Client: The target is a bacterial PaaI family thioesterase, with this sequence: MPHSADDTRTRRYGWRDPRPGAAAAQRMSGLDYMTAMMKGEIAAGPIMDTLAFRLAAVGDGFAAFECEPKEFAYNALGSVHGGLPATLIDSAASCAVHTKLPAGTGYTTVNLAVDMIKPITEAAGTLRCEGRVVRAGNRIAVADAELKGADGTLYARGSATCLILPPPKRPG

The starting binder is: STEEDVEIIREIFAENPEYDSSFDVLRAGFLYGESAAERQAVVTLIKKLAARGLDDDDLTLDDLIAVLRQ

The predicted pose of the binder on its target:
Amino acid sequence: MPHSADDTRTRRYGWRDPRPGAAAAQRMSGLDYMTAMMKGEIAAGPIMDTLAFRLAAVGDGFAAFECEPKEFAYNALGSVHGGLPATLIDSAASCAVHTKLPAGTGYTTVNLAVDMIKPITEAAGTLRCEGRVVRAGNRIAVADAELKGADGTLYARGSATCLILPPPKRPG
Amino acid sequence: STEEDVEIIREIFAENPEYDSSFDVLRAGFLYGESAAERQAVVTLIKKLAARGLDDDDLTLDDLIAVLRQ
């Protein structure tokens, strides 16, 4: 939608090459990988730069992301697009699962379910999305996540169902 | 429908006889299936397995079909 120069918003951001970190992930436990990412030793996934959220905490079966929502994430109706809370829920739940996995074991999310509880604007301030494993079995893992404001307001919640992908058998 | 998903799961197994574990067959169907219907049937089954806490490598095709029908 064209506007005068006075009506235009601009945002600059960048991201690091994700390929070295993705390669390192194959040789690290999920918890070590996520810990290195939190420390800045491994590049954050580029989506975190695109939507301006960050990995704030990791633990065994646990991951937390934080975000200060801004106008550039708004839908056309003046609140944060549902894609932002959905991405935070996905990230927190899936990364919680990842922390349970040994080196060489992958996973893929086969279902993400998200409930949008309350509209979000910049006024919400810092949001925190905490993901926790509910069940981590041999081949299937389930994790839940909740997105809350600093005052405890619940904005979204959801769950991810993941298929666990063990490495192929080693030759001989 | 349930019976459509059953038929699709049977076909995925028939097409992937080389795998030792039912979950490796399901992985192949989800990641490399030729149609959206195959991927959807696998997603439906995995959600039902997750709800029941069933993820043993020894689950057979008959076990999976029984789960779909519940």

Consultant: Every structure and every effect on binding described here comes from computation, not from experiment.

Client: The first round makes two replacements in the binder, F23E and K47F. F23, in helix 2, rests against target R139 and I140, while K47, in helix 3, touches target N111. What happens?

Consultant: Predicted affinity decreases sharply, and the binder has no reliable modelled placement. Burying a charge where a ring sat could be costly, but either replacement might be responsible.

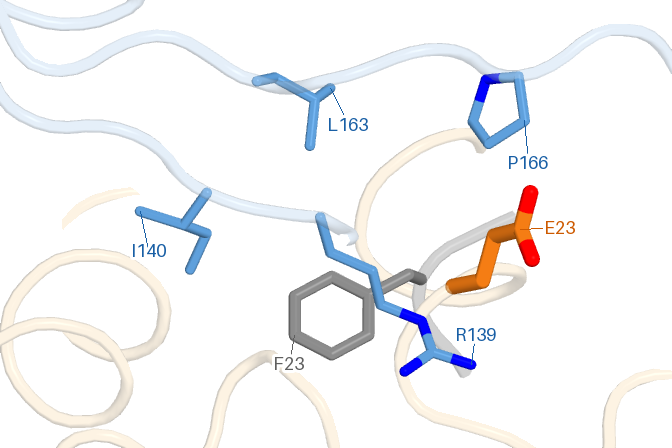
F23E is shown near target R139, I140, L163 and P166, with the old side chain gray, the new one orange and target residues blue. These views use one predicted model apiece and draw its polar contacts as dashes; a bond that most other predictions lack is treated as absent in the text.

Client: What about F23D with G53A? Binder G53 is a loop residue that only grazes target R135.

Consultant: The pair is predicted to diminish binding greatly. D23 forms a salt bridge with target R139 and A53 meets R135, but position 23 loses I140, and binder D24 loses its own bridge to R139. The new charge pair may be a poor trade for hydrophobic contact, though G53A could also contribute.

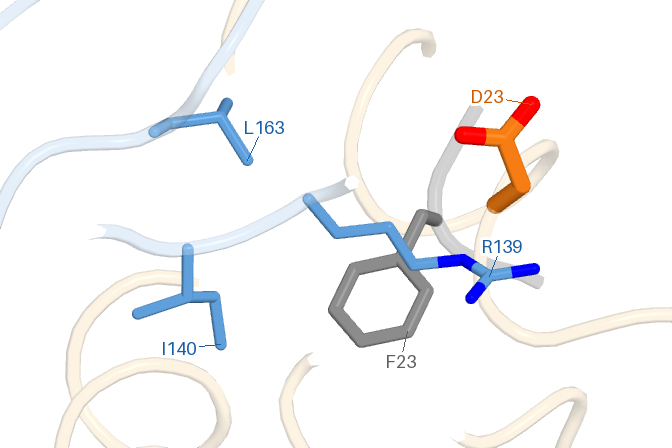
F23D is shown with target R139, I140 and L163.

Client: Next is A50V alone. This helix 3 alanine lightly brushes target R135, I140, V142 and T161.

Consultant: The modelled interface deteriorates badly. V50 sits against target I140 and V142, and its backbone hydrogen-bonds to R135, while binder K47 loses target N111. Perhaps the branched side chain crowds a tight spot and shifts the helix.

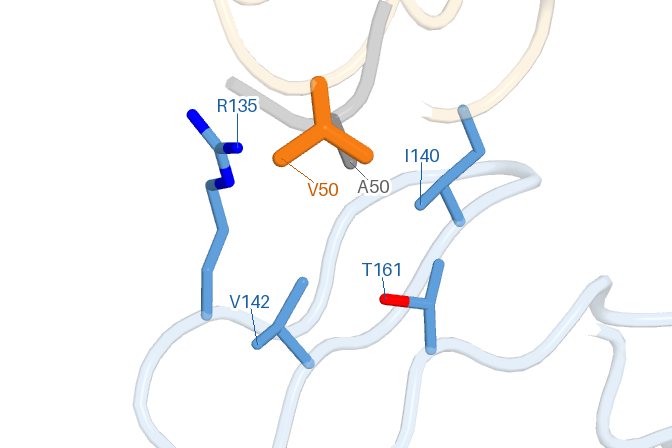
A50V is shown among target R135, I140, V142 and T161.

Client: Binder D57, in a loop, hydrogen-bonds to target N138 and makes a salt bridge with R139. How does D57E fare?

Consultant: Predicted affinity is essentially unchanged, so the starting design remains the current lead. E57 keeps the bridge and lies against R139, but gives up the bond to N138. That suggests the negative charge matters more than the exact length.

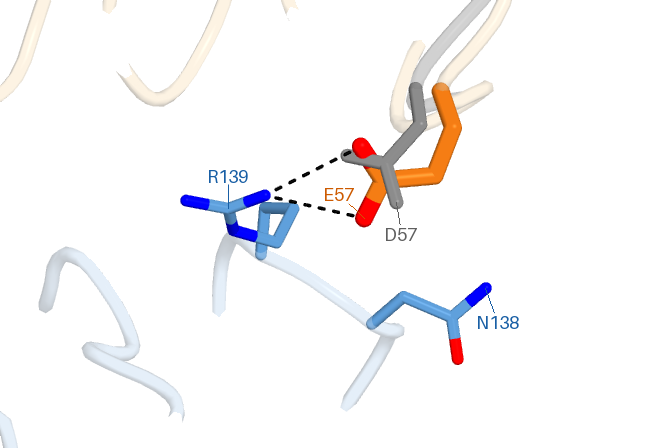
D57E is shown beside target N138 and R139.

Client: Suppose A50V is combined with D57Y, changing both the alanine near target I140 and the aspartate paired with R139.

Consultant: That underperforms the current lead in silico, though less severely than A50V alone. V50 contacts target I140, and Y57 bonds to R139 through its backbone. The salt bridges from binder positions 24 and 57 both disappear, while binder F23 and R27 reach target L163. The binder seems to settle differently, at the expense of its charge pairing.

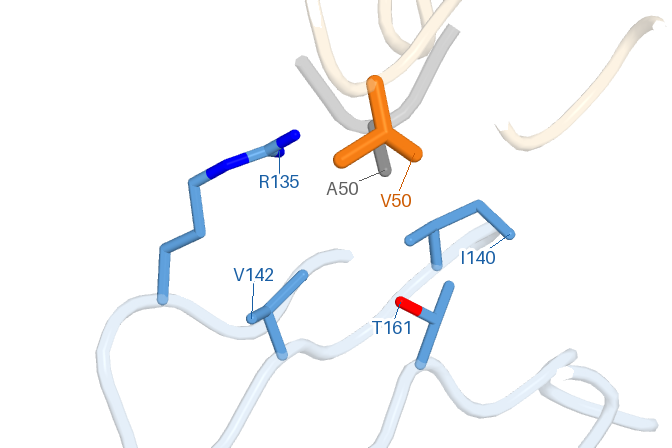
A50V is shown with target R135, I140, V142 and T161.

Client: Binder I46, in helix 3, nestles against target V110, I140 and L163. What does I46Y do?

Consultant: It is predicted to diminish binding drastically, and no dependable bound arrangement emerges. Those three hydrophobic side chains suit an isoleucine, and probably leave too little room for a large ring with a polar tip.

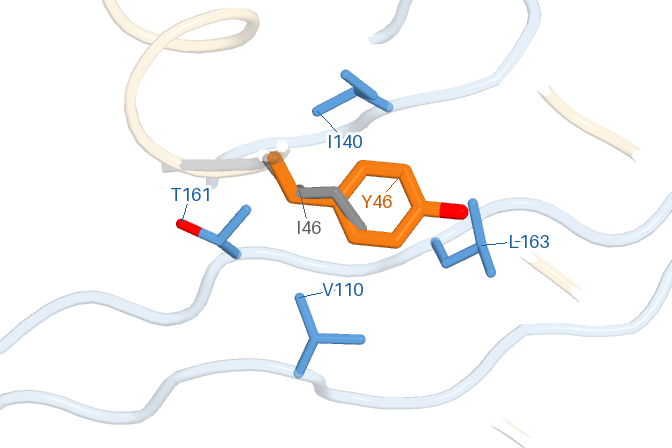
I46Y is shown with target V110, I140, T161 and L163.

Client: Now K47T with D55W. Binder K47 touches target N111. D55 lies along the target loop from G137 to I140, hydrogen-bonding to the backbone of N138, R139 and I140.

Consultant: Predicted affinity decreases steeply, again without a trustworthy placement. Tryptophan cannot reproduce the way a small carboxylate accepts several backbone hydrogen bonds. That is a plausible cause, but its effect cannot be separated from that of K47T.

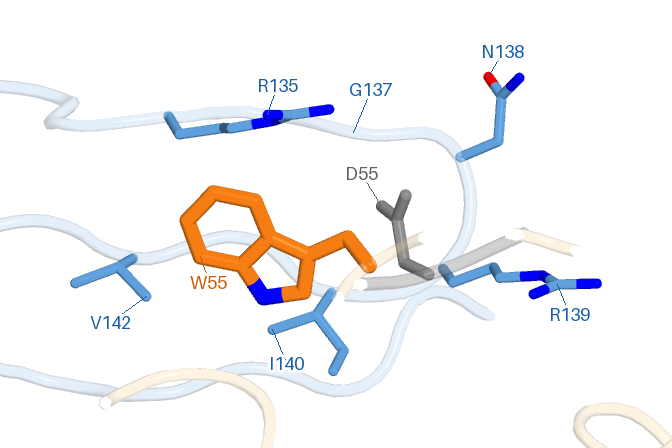
D55W is shown with target R135, G137, N138, R139, I140 and V142.

Client: And S21L with D57S? Binder S21, in a loop, makes only glancing contact with target R139, whereas D57 engages both N138 and R139.

Consultant: The modelled interface deteriorates. L21 finds no lasting partner, and S57 bonds to target R139 through its backbone. Binder R27 gains hydrogen bonds to the target backbone, but the bridges from 24 and 57 vanish, as in the D57Y round. Lost charge pairing is a likely contributor, although S21L may play a part.

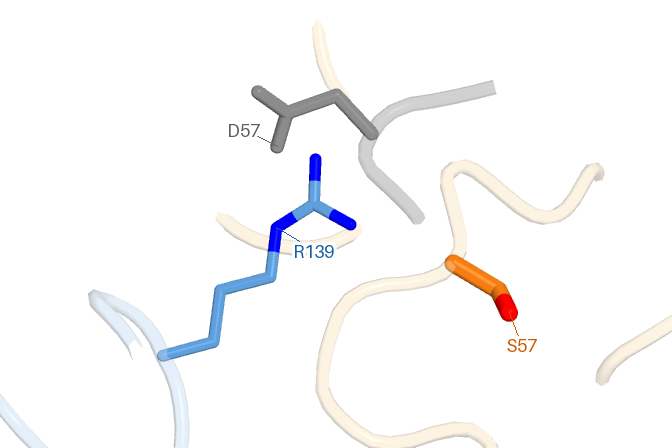
D57S is shown near target R139, with the old binder laid onto the new pose.

Client: What if D57G alone removes the side chain that holds target N138 and R139?

Consultant: It underperforms in silico by a wide margin. G57 hardly reaches R139. Binder D55 gains a salt bridge with target R135 but loses its bonds to the backbone of N138 and R139. Losing the charge and adding flexibility probably unsettles the binder's loop.

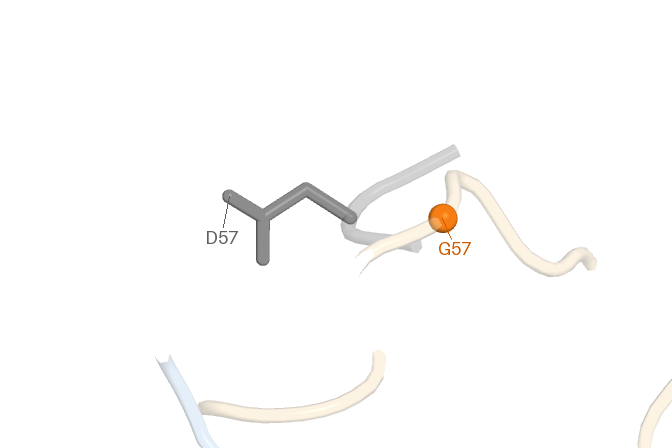
D57G is shown with the old binder laid onto the new pose and no target residue close enough to draw.

Client: Back to the binder ring that leans on target R139 and I140: how about F23Q?

Consultant: Predicted affinity decreases a great deal. Q23 touches and hydrogen-bonds to R139 but leaves I140, and binder D57 loses its bond to target N138. With no second replacement involved, this suggests a polar bond cannot make up for the hydrophobic contact.

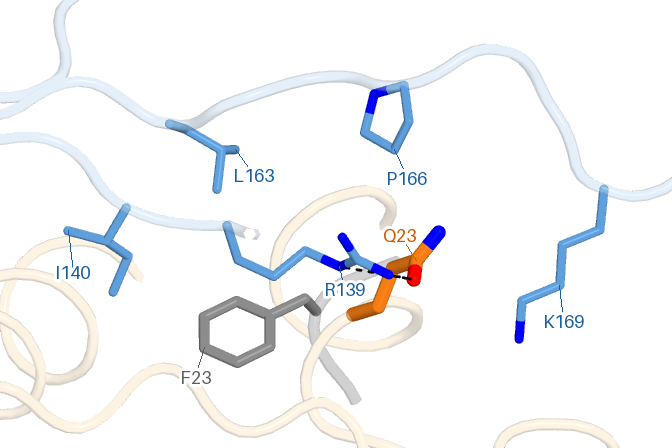
F23Q is shown with target R139, I140, L163, P166 and K169.

Client: Then comes D55Q, at the binder aspartate that grips the backbone of target N138, R139 and I140.

Consultant: This one underperforms in silico. Q55 keeps hydrogen bonds to all three, but fits less closely against N138 and R139, and binder D57 loses its bond to N138. The shorter, charged aspartate probably suits this loop better.

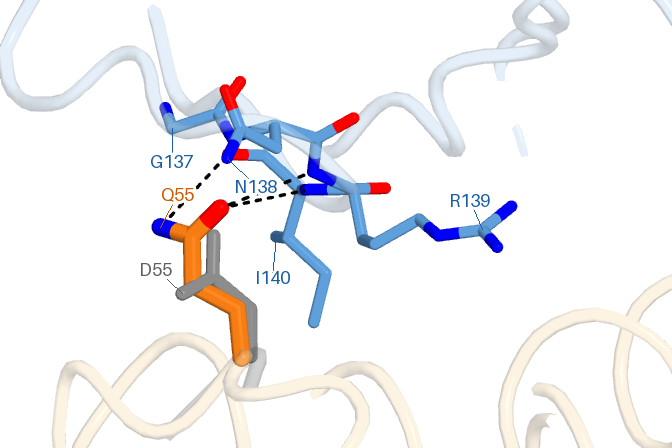
D55Q is shown along target G137, N138, R139 and I140.

Client: Binder Y19 is in a loop and has no persistent contact with the target. What follows from Y19P?

Consultant: Predicted affinity increases, and this becomes the current lead. P19 has no persistent contact either, so its contacts do not explain the gain. Proline might stiffen the loop preceding helix 2.

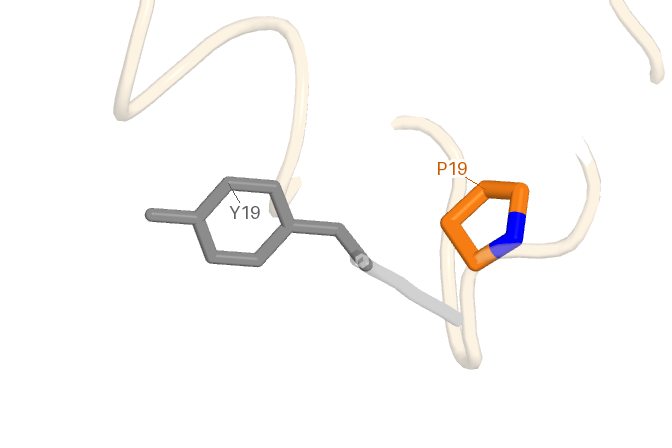
Y19P is shown with no target residue near enough to draw.

Client: With P19 carried forward, binder F23 touches target L163 as well as R139 and I140. What about F23M?

Consultant: The modelled interface deteriorates markedly. M23 keeps R139 and I140 but loses L163, and binder R27 loses a hydrogen bond to the backbone of target P166. In this setting, methionine seems to cover the patch less fully than the ring.

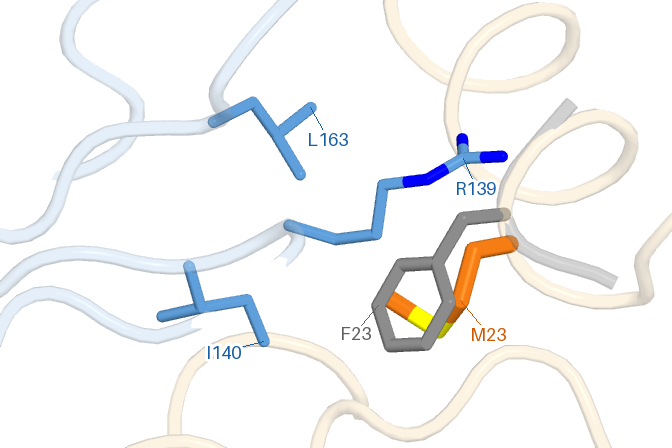
F23M is shown with target R139, I140 and L163.

Client: Take F23M together with R27E. In the current lead, F23 meets target R139, I140 and L163, while R27, also in helix 2, touches target L165 and bonds to the backbone of P166.

Consultant: The combination is predicted to boost binding, making it the current lead. M23 contacts R139 and I140, while E27 adds a salt bridge with R139 and lies against L163 and L165. Since F23M alone fares so poorly, R27E accounts for the recovery. It probably helps by turning a like charge near R139 into an opposite one and covering L163. Whether it would help with F23 retained is untested.

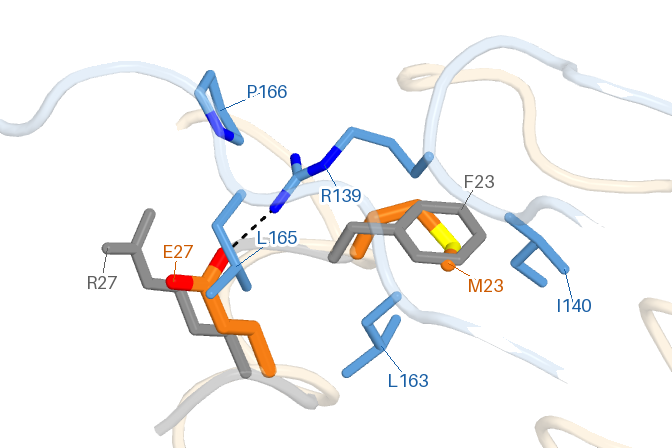
R27E and F23M are shown with target R139, I140, L163, L165 and P166.

Client: From there, what of E27L with L54Y? Binder E27 bridges to target R139 and touches L163 and L165. L54, in a loop, just skims target R135 and I140.

Consultant: Predicted affinity decreases substantially. L27 keeps both leucine contacts but cannot form the bridge, and Y54 only skims I140. Binder D55 also loses its close fit against I140 and a hydrogen bond to N138. The missing charge is a reasonable suspect, but the tyrosine may disturb the loop too.

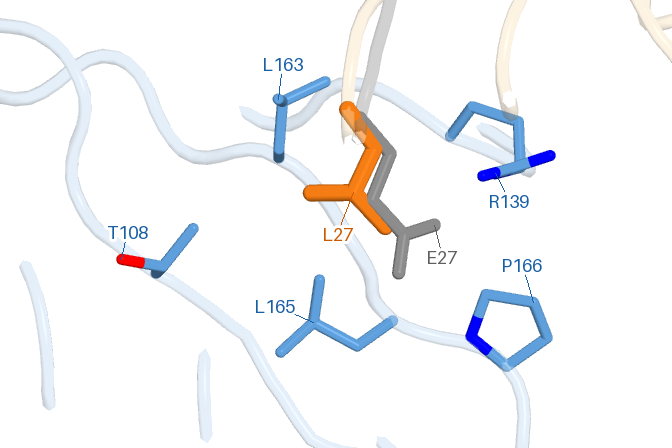
E27L is shown with target T108, R139, L163, L165 and P166.

Client: What does A66E do? This alanine, in binder helix 4, has no regular partner on the target.

Consultant: The modelled interface holds about level, and the replacement is not carried forward. E66 also stays clear of the target, which probably explains the indifference.

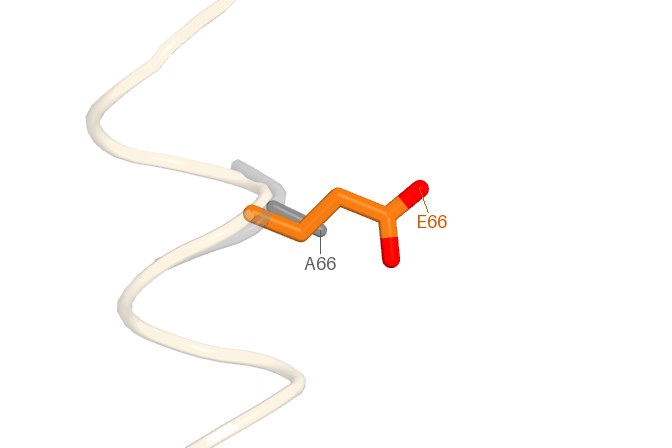
A66E is shown with no target residue within drawing distance.

Client: Which design comes out best overall?

Consultant: The one carrying Y19P, F23M and R27E. It far outperforms the start in silico, and its interface is predicted with confidence. Its sequence is: STEEDVEIIREIFAENPEPDSSMDVLEAGFLYGESAAERQAVVTLIKKLAARGLDDDDLTLDDLIAVLRQ

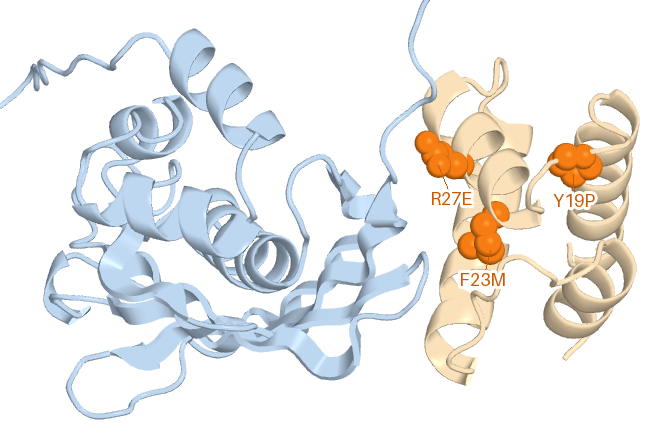
The final complex is shown with the target pale blue, the binder pale orange and the side chains that differ from the start as orange spheres.

Client: So what does this target want from a binder?

Consultant: The predictions favor a hydrophobic face bordered by acids. On the target's strands, V110, I140 and L163 form a nonpolar patch, covered by binder M23, F30, V43, I46 and L49. They favor isoleucine over tyrosine at 46, alanine over valine at 50, and a hydrophobic side chain at 23, where methionine succeeds only alongside E27.

Around target R139, they favor negative charge from binder D24, E27 and either aspartate or glutamate at 57. Binder D55 suits the target backbone from N138 to I140 and also pairs with R135, while binder D20 pairs with target K169. Away from direct contact, proline is favored at 19.

The predictions argue against polar side chains at 23, extra bulk at 46 or 50, and removing the acids at 27, 55 or 57, though the evidence at 27 comes from paired replacements. A new hydrogen bond or salt bridge is not expected to pay if it costs the contact between position 23 and target I140.